Q: The target is the cyclin-dependent kinases regulatory subunit from Sar: MNYSSQIDYSDKYYDETYEYRHVTLPKELSKQITPGKLLSEKEWRQLGIRMSLGWEHYATHKPEPNILLFRRPLGTDGTTGQVNPELARMQREQFRKQYGLA

The starting design is an 89-residue minibinder: MERDLRVTLGSGVVRDVRAERQGDRIVLTNAPFGVALVIQRFFQLNIDHNPDADDFADYLREADIPFRRRGDVFHAILPGGHRVVIEIL

Co-folded model of the target and the binder:
Amino acid sequence: MNYSSQIDYSDKYYDETYEYRHVTLPKELSKQITPGKLLSEKEWRQLGIRMSLGWEHYATHKPEPNILLFRRPLGTDGTTGQVNPELARMQREQFRKQYGLA
Amino acid sequence: MERDLRVTLGSGVVRDVRAERQGDRIVLTNAPFGVALVIQRFFQLNIDHNPDADDFADYLREADIPFRRRGDVFHAILPGGHRVVIEIL
Repeated sequence: MNYSSQIDYSDKYYDETYEYRHVTLPKELSKQITPGKLLSEKEWRQLGIRMSLGWEHYATHKPEPNILLFRRPLGTDGTTGQVNPELARMQREQFRKQYGLA
Repeated sequence: MERDLRVTLGSGVVRDVRAERQGDRIVLTNAPFGVALVIQRFFQLNIDHNPDADDFADYLREADIPFRRRGDVFHAILPGGHRVVIEIL
């Protein structure tokens, strides 16, 4: 049974420092993780999570442990994993527009 | 189900957030994305109930989100260290 097709990926969101998203696992995959433990990139890719480069599993959502919280530095180029200053400016501008700061 | 919240970010930015039922989902309007997960999941898990501030406090405790509460106002520190003030209206 291929459960990786049931993984849900949130839209991306930003602050001044990071780009964020959360990923929701179906219950069958969530049984393979230890609640409260942060996963390495190798570990979450082996679960079938498919995302570009640079993402870190940085926090847990304890009421629903199947929701994994990810972030990467603002401006991270998903094909290289490196920060691109122009991309960082664009994402910072998007954050400011969302919150009426610019 | 329909509920209004006022969210103040650490920057001082204030957002008036609305949580409302659309079918079997809770949809948030105007929610800052840094706080949207907590608010959406709280109301979603209580979609068939009329949750109040006591229920929200229990949710934050279950999530291990540190907070101080004064009536319907919560001063919380979200995952990643983000300080936020959430008022349930």

How does it sit on the target?

A: Its first helix lays L37 against target H22 and I67, while its R41 forms a salt bridge with target E64. Binder Y59, E62, A63 and D64 meet the target stretch from H61 to P63. Binder F33 lies against target Y13 and Q98, and binder H82 reaches target D15 and Y20. All structures and binding outcomes here are predicted rather than measured.

Q: Might the G80S variant be expected to bind more poorly?

A: No; it should bind far better. The binder's loop glycine only grazes target Y58 and R71, whereas serine rests against target Y20. A small side chain probably fills spare room there, outweighing the loss of binder H82's hydrogen bond to that tyrosine. This variant becomes the parent, the design that further swaps are made on and judged against.

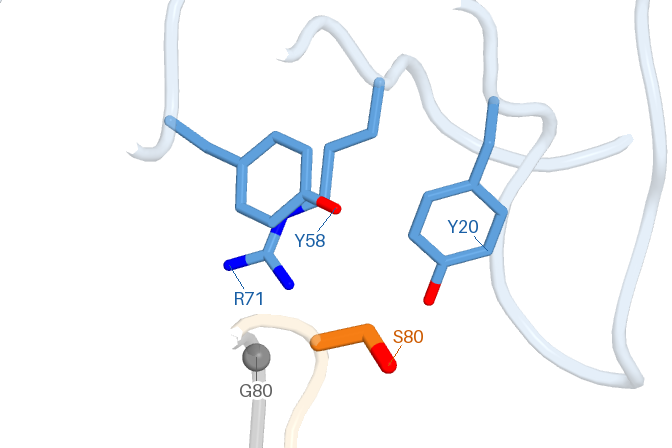
G80S beside target Y20, Y58 and R71, with the old side chain gray, the new one orange and target residues blue. These views use one predicted model apiece and draw its polar contacts as dashes; a bond that most other predictions lack is treated as absent in the text.

Q: Does L37F make the binder bind better?

A: No, predicted binding stays about the same. In the first helix, phenylalanine keeps leucine's contacts with target H22 and I67 and adds target H61 and L69. The patch seems to accept a larger hydrophobic group without rewarding it, and the parent keeps leucine.

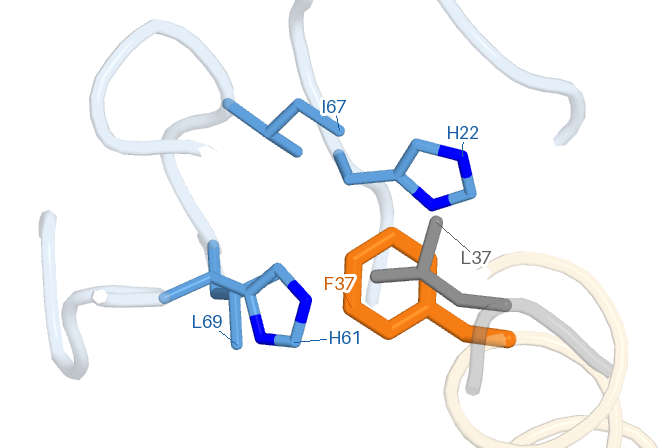
L37F with target H22, H61, I67 and L69.

Q: What is the expected affinity change for L37M/Y59H?

A: A large decrease, and the binder can no longer be placed reliably. In the parent, L37 sits on target H22 and I67, and Y59 in the second helix hydrogen-bonds to target H61 and touches target P63. A more flexible methionine or a shorter histidine could weaken those contacts, but this round cannot separate the two.

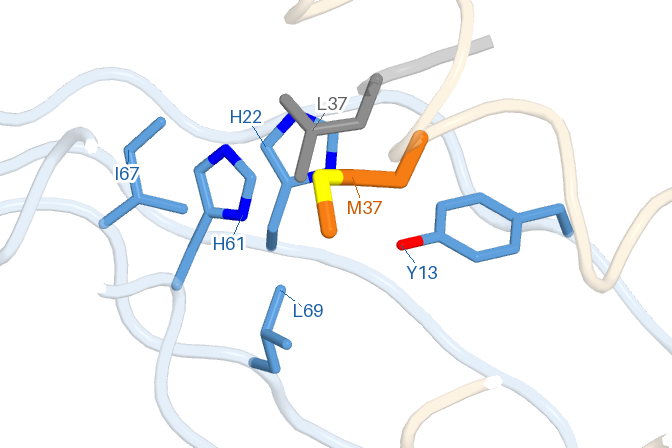
L37M with target Y13, H22, H61, I67 and L69.

Q: Is E62D/S80L favorable or unfavorable for binding?

A: Strongly unfavorable in the prediction, with no dependable bound structure. Shortening binder E62 may pull it off target P63, and leucine may be too bulky where binder S80 meets target Y20. Either swap could be responsible.

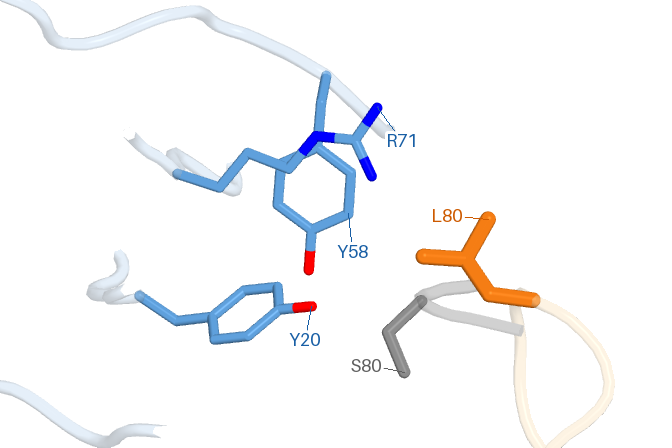
S80L with target Y20, Y58 and R71.

Q: Might F33P/G34I be expected to weaken binding?

A: No; it should bind much better. In this binder loop, proline keeps phenylalanine's contact with target Y13 but gives up the backbone hydrogen bond to target Y99. Isoleucine packs against target Y13 and Y20, where glycine made little contact. Covering those aromatic rings plausibly helps, though neither swap appears alone. Both pass into the parent.

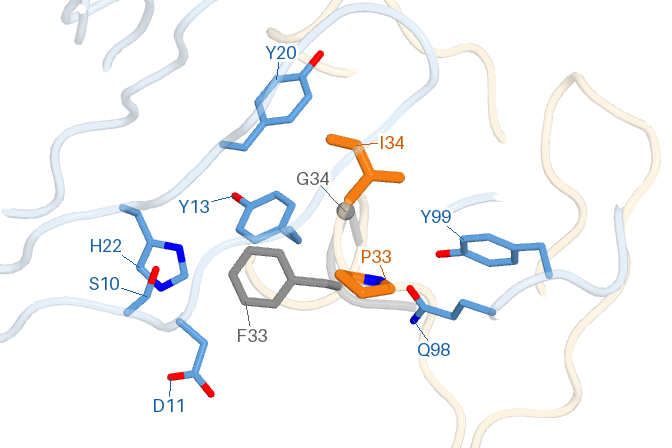
F33P/G34I with target residues including Y13, Y20, H22 and Y99.

Q: Does Y59L/S80V improve binding?

A: No, it is predicted to bind far worse, and no trustworthy pose emerges. Leucine cannot supply binder Y59's hydrogen bond to target H61, and branched valine may crowd the spot where binder S80 now touches target Y20 and Y58. Their separate effects are unknown.

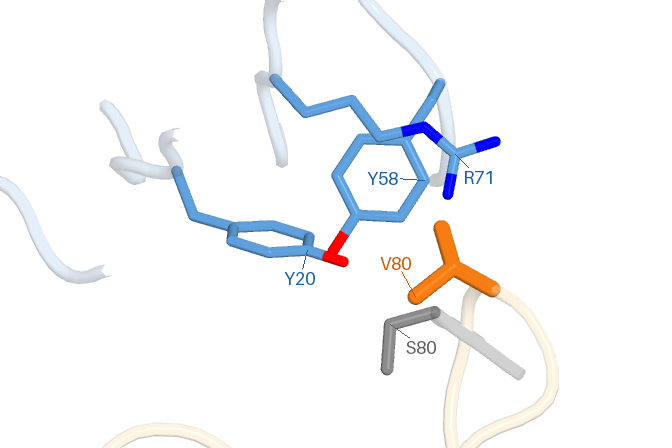
S80V laid onto the parent's pose, with target Y20, Y58 and R71.

Q: What affinity change is expected for P33Q/V38F?

A: An increase. Glutamine stays against target Y13, hydrogen-bonds to target Q98 and restores the backbone bond to target Y99. In the first helix, valine had no lasting contact, while phenylalanine reaches target H61 and L69. Binder R41 also gains target H61, although binder R15 loses its bond to the backbone of target Q98. Both the polar bonds and the added packing may contribute, and this is the new parent.

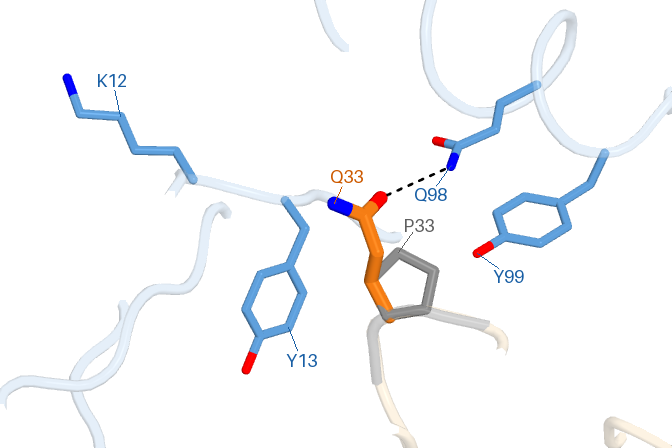
P33Q with target K12, Y13, Q98 and Y99.

Q: Would R41E be favorable or unfavorable?

A: Very unfavorable, as modelled. The first-helix arginine lies along target H61 and I67 and pairs with target E64. Glutamate hydrogen-bonds to target H61 and touches target P63, but puts a negative charge beside target E64, probably turning attraction into repulsion. Binder L37 and F38 also lose target L69, and binder L45 loses target E64.

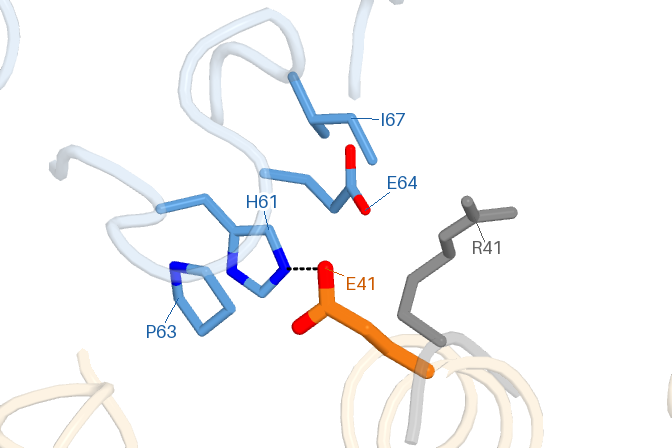
R41E with target H61, P63, E64 and I67.

Q: Might the binder's D64E variant bind more poorly?

A: No; binding should be similar. The longer loop residue still touches target K62 but loses the salt bridge to it. Elsewhere, binder S11 gains target L101 and binder F38 leaves target L69. This salt bridge appears dispensable, though the parent retains aspartate.

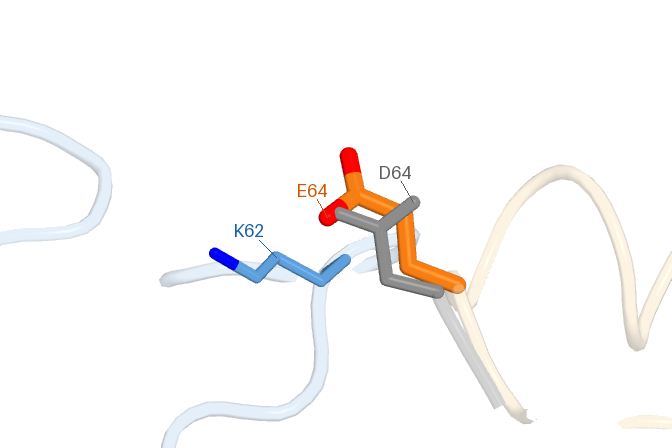
Binder D64E with target K62.

Q: Does D64P/S80T give better binding?

A: No, computed binding is far worse. Proline touches target K62 without a salt bridge, and threonine keeps target Y20 but loses target Y58. Binder L37 and R41 shed some packing, while binder A63 gains a backbone hydrogen bond to target K62. Since the previous round loses the same salt bridge harmlessly, loop strain from proline or crowding by threonine seems a likelier cause.

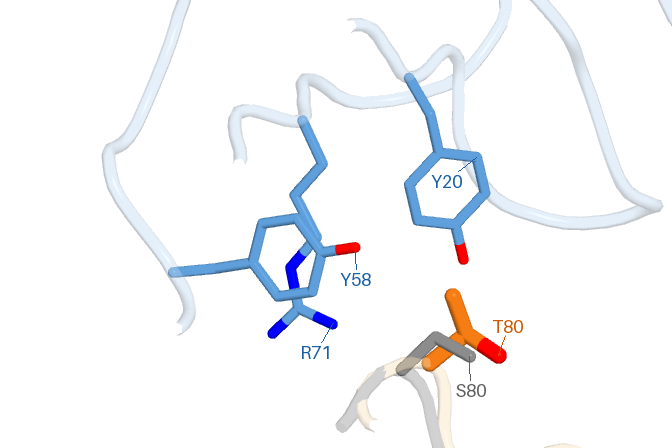
S80T with target Y20, Y58 and R71.

Q: How is affinity expected to change with R15Y/H82K?

A: It should decrease. Tyrosine settles against target Y99, which the binder's strand arginine only brushed. Lysine, on another strand, replaces histidine's hydrogen bond to target D15 with salt bridges to target D15 and E16. These apparent gains don't explain the decline, though binder V13 does lose target Y99, and binder R41 loses target H61.

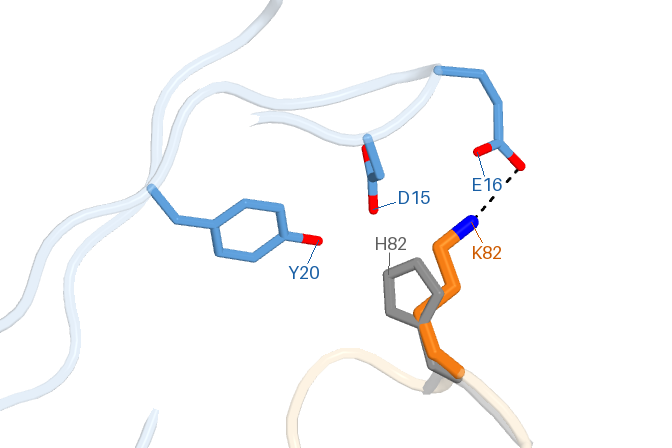
H82K with target D15, E16 and Y20.

Q: Is R41Y favorable or unfavorable?

A: It is predicted to be highly unfavorable. Tyrosine touches target H61, P63 and E64, but lacks arginine's salt bridge and its contact with target I67. Binder L37, F38 and L45 lose the same contacts as with glutamate. A neutral replacement also faring badly suggests that arginine's positive charge and reach both matter.

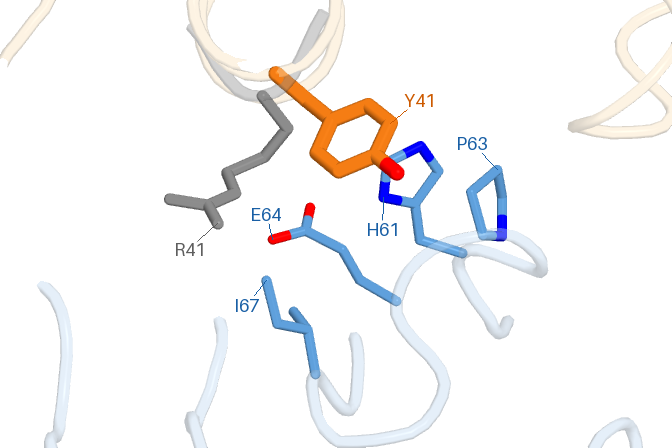
R41Y with target H61, P63, E64 and I67.

Q: Might L45I/A63S be expected to bind more poorly?

A: Yes, much poorer binding is expected. Binder position 45 still meets target E64, and binder position 63 still meets target P63, so the direct contacts explain little. Both new residues favor helices less than those they replace, which might account for binder F38 slipping off target L69 and binder R41 off target H61.

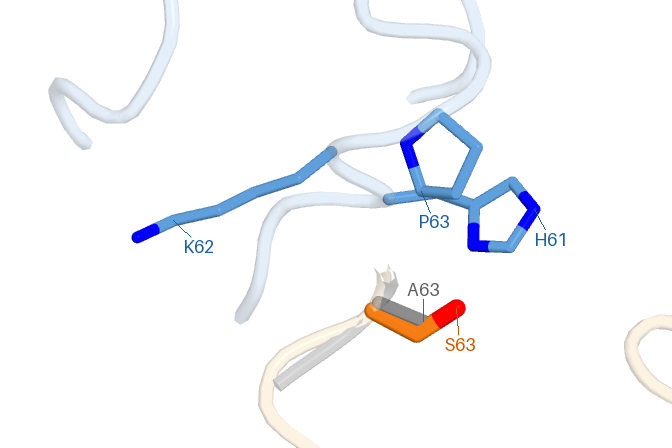
Binder A63S with target H61, K62 and P63.

Q: Does Q33R/L37S strengthen binding?

A: No, predicted binding falls sharply, leaving the pose uncertain. Serine removes most of the hydrophobic side chain that covers target H22, I67 and L69, and arginine may not reproduce glutamine's hydrogen bond to target Q98. The damage cannot be pinned on either alone.

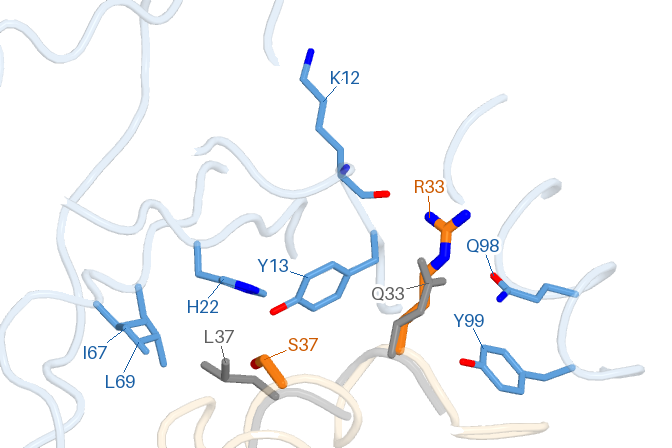
Q33R/L37S laid onto the parent's pose, with target residues including Y13, H22, I67, L69 and Q98.

Q: What is the expected affinity change for I34T/F38L?

A: A decrease. Threonine keeps target Y13 but loses isoleucine's contact with target Y20. Leucine only skims target H61, where phenylalanine covered both that residue and target L69. Binder L37 and R41 lose some packing too. Reduced hydrophobic coverage at one or both swapped sites is a reasonable explanation.

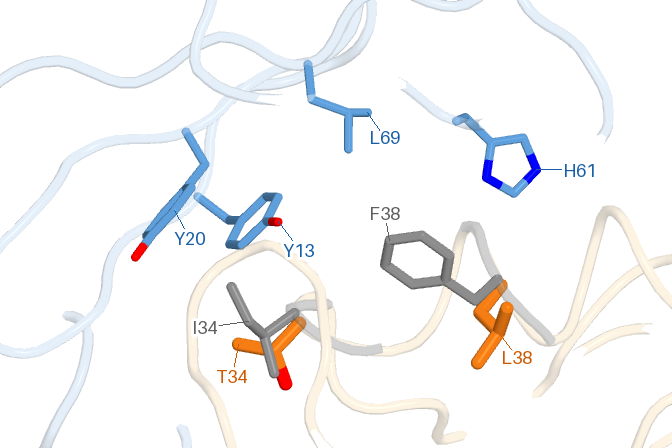
I34T/F38L with target Y13, Y20, H61 and L69.

Q: Would R15M/Q33L be favorable or unfavorable?

A: Unfavorable, by prediction. Leucine preserves the contact with target Y13 and the backbone bond to target Y99, but its side chain cannot hydrogen-bond to target Q98. Methionine makes no steady contact, where arginine had only a faint one. The missing glutamine bond may be the cause, although an effect of losing the arginine isn't excluded.

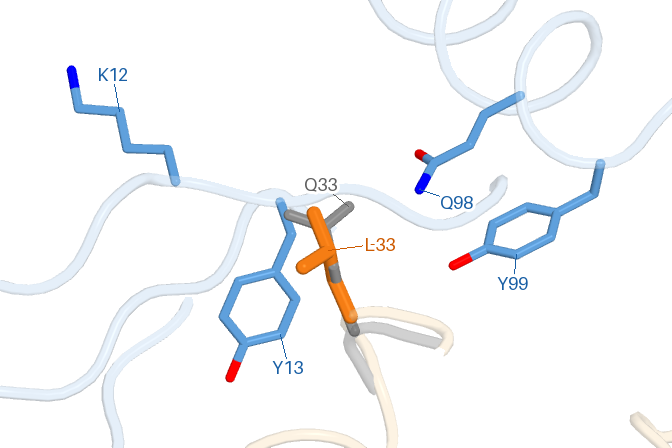
Q33L with target K12, Y13, Q98 and Y99.

Q: Might A36S be expected to weaken binding?

A: No; binding should be about the same. Neither alanine nor serine at this first-helix position holds a contact with the target, which probably explains the indifference. The parent is unchanged.

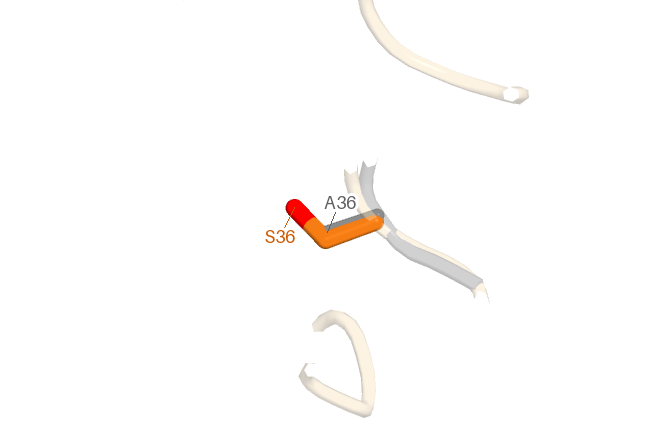
A36S, with no target residue near enough to draw.

Q: Which design comes out best overall?

A: The one carrying F33Q/G34I/V38F/G80S relative to the start. It is predicted to bind far better than the starting design, with a confidently modelled interface.

Its sequence is: MERDLRVTLGSGVVRDVRAERQGDRIVLTNAPQIVALFIQRFFQLNIDHNPDADDFADYLREADIPFRRRGDVFHAILPSGHRVVIEIL

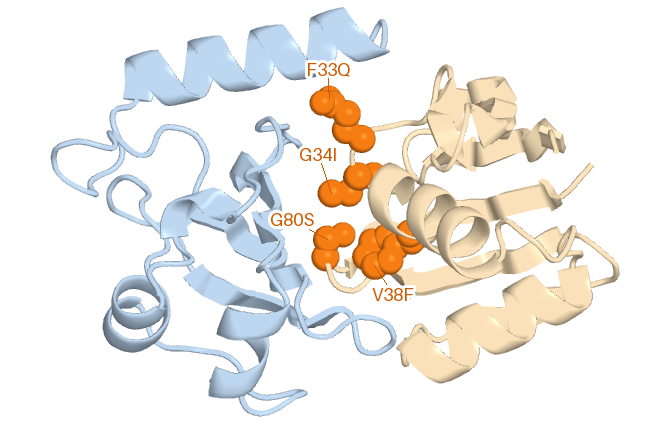
The whole final complex, with the target pale blue, the binder pale orange and side chains that differ from the start as orange spheres.

Q: What does this target want from a binder?

A: The predictions favor a hydrophobic center, with binder I34 on target Y13 and Y20, leucine or phenylalanine at binder 37 on target H22, I67 and L69, and binder F38 on target H61 and L69. Beside it they favor arginine at binder 41, paired with target E64, and a small serine at binder 80, against target Y20 and Y58. Those two preferences have the clearest support, since single swaps isolate them.

On the less direct evidence of paired swaps, they also favor hydrogen-bonding side chains around that center: binder Q33 for target Q98, binder Y59 for target H61, and binder H82 for target D15.

They disfavor an acid or a tyrosine at binder 41. Variants with residues larger than serine at binder 80, less hydrophobic bulk at binder 34, 37 or 38, or poorer helix formers at binder 45 and 63 are also predicted to bind worse, though each carries two swaps. Extra contacts or salt bridges alone do not ensure better predicted binding.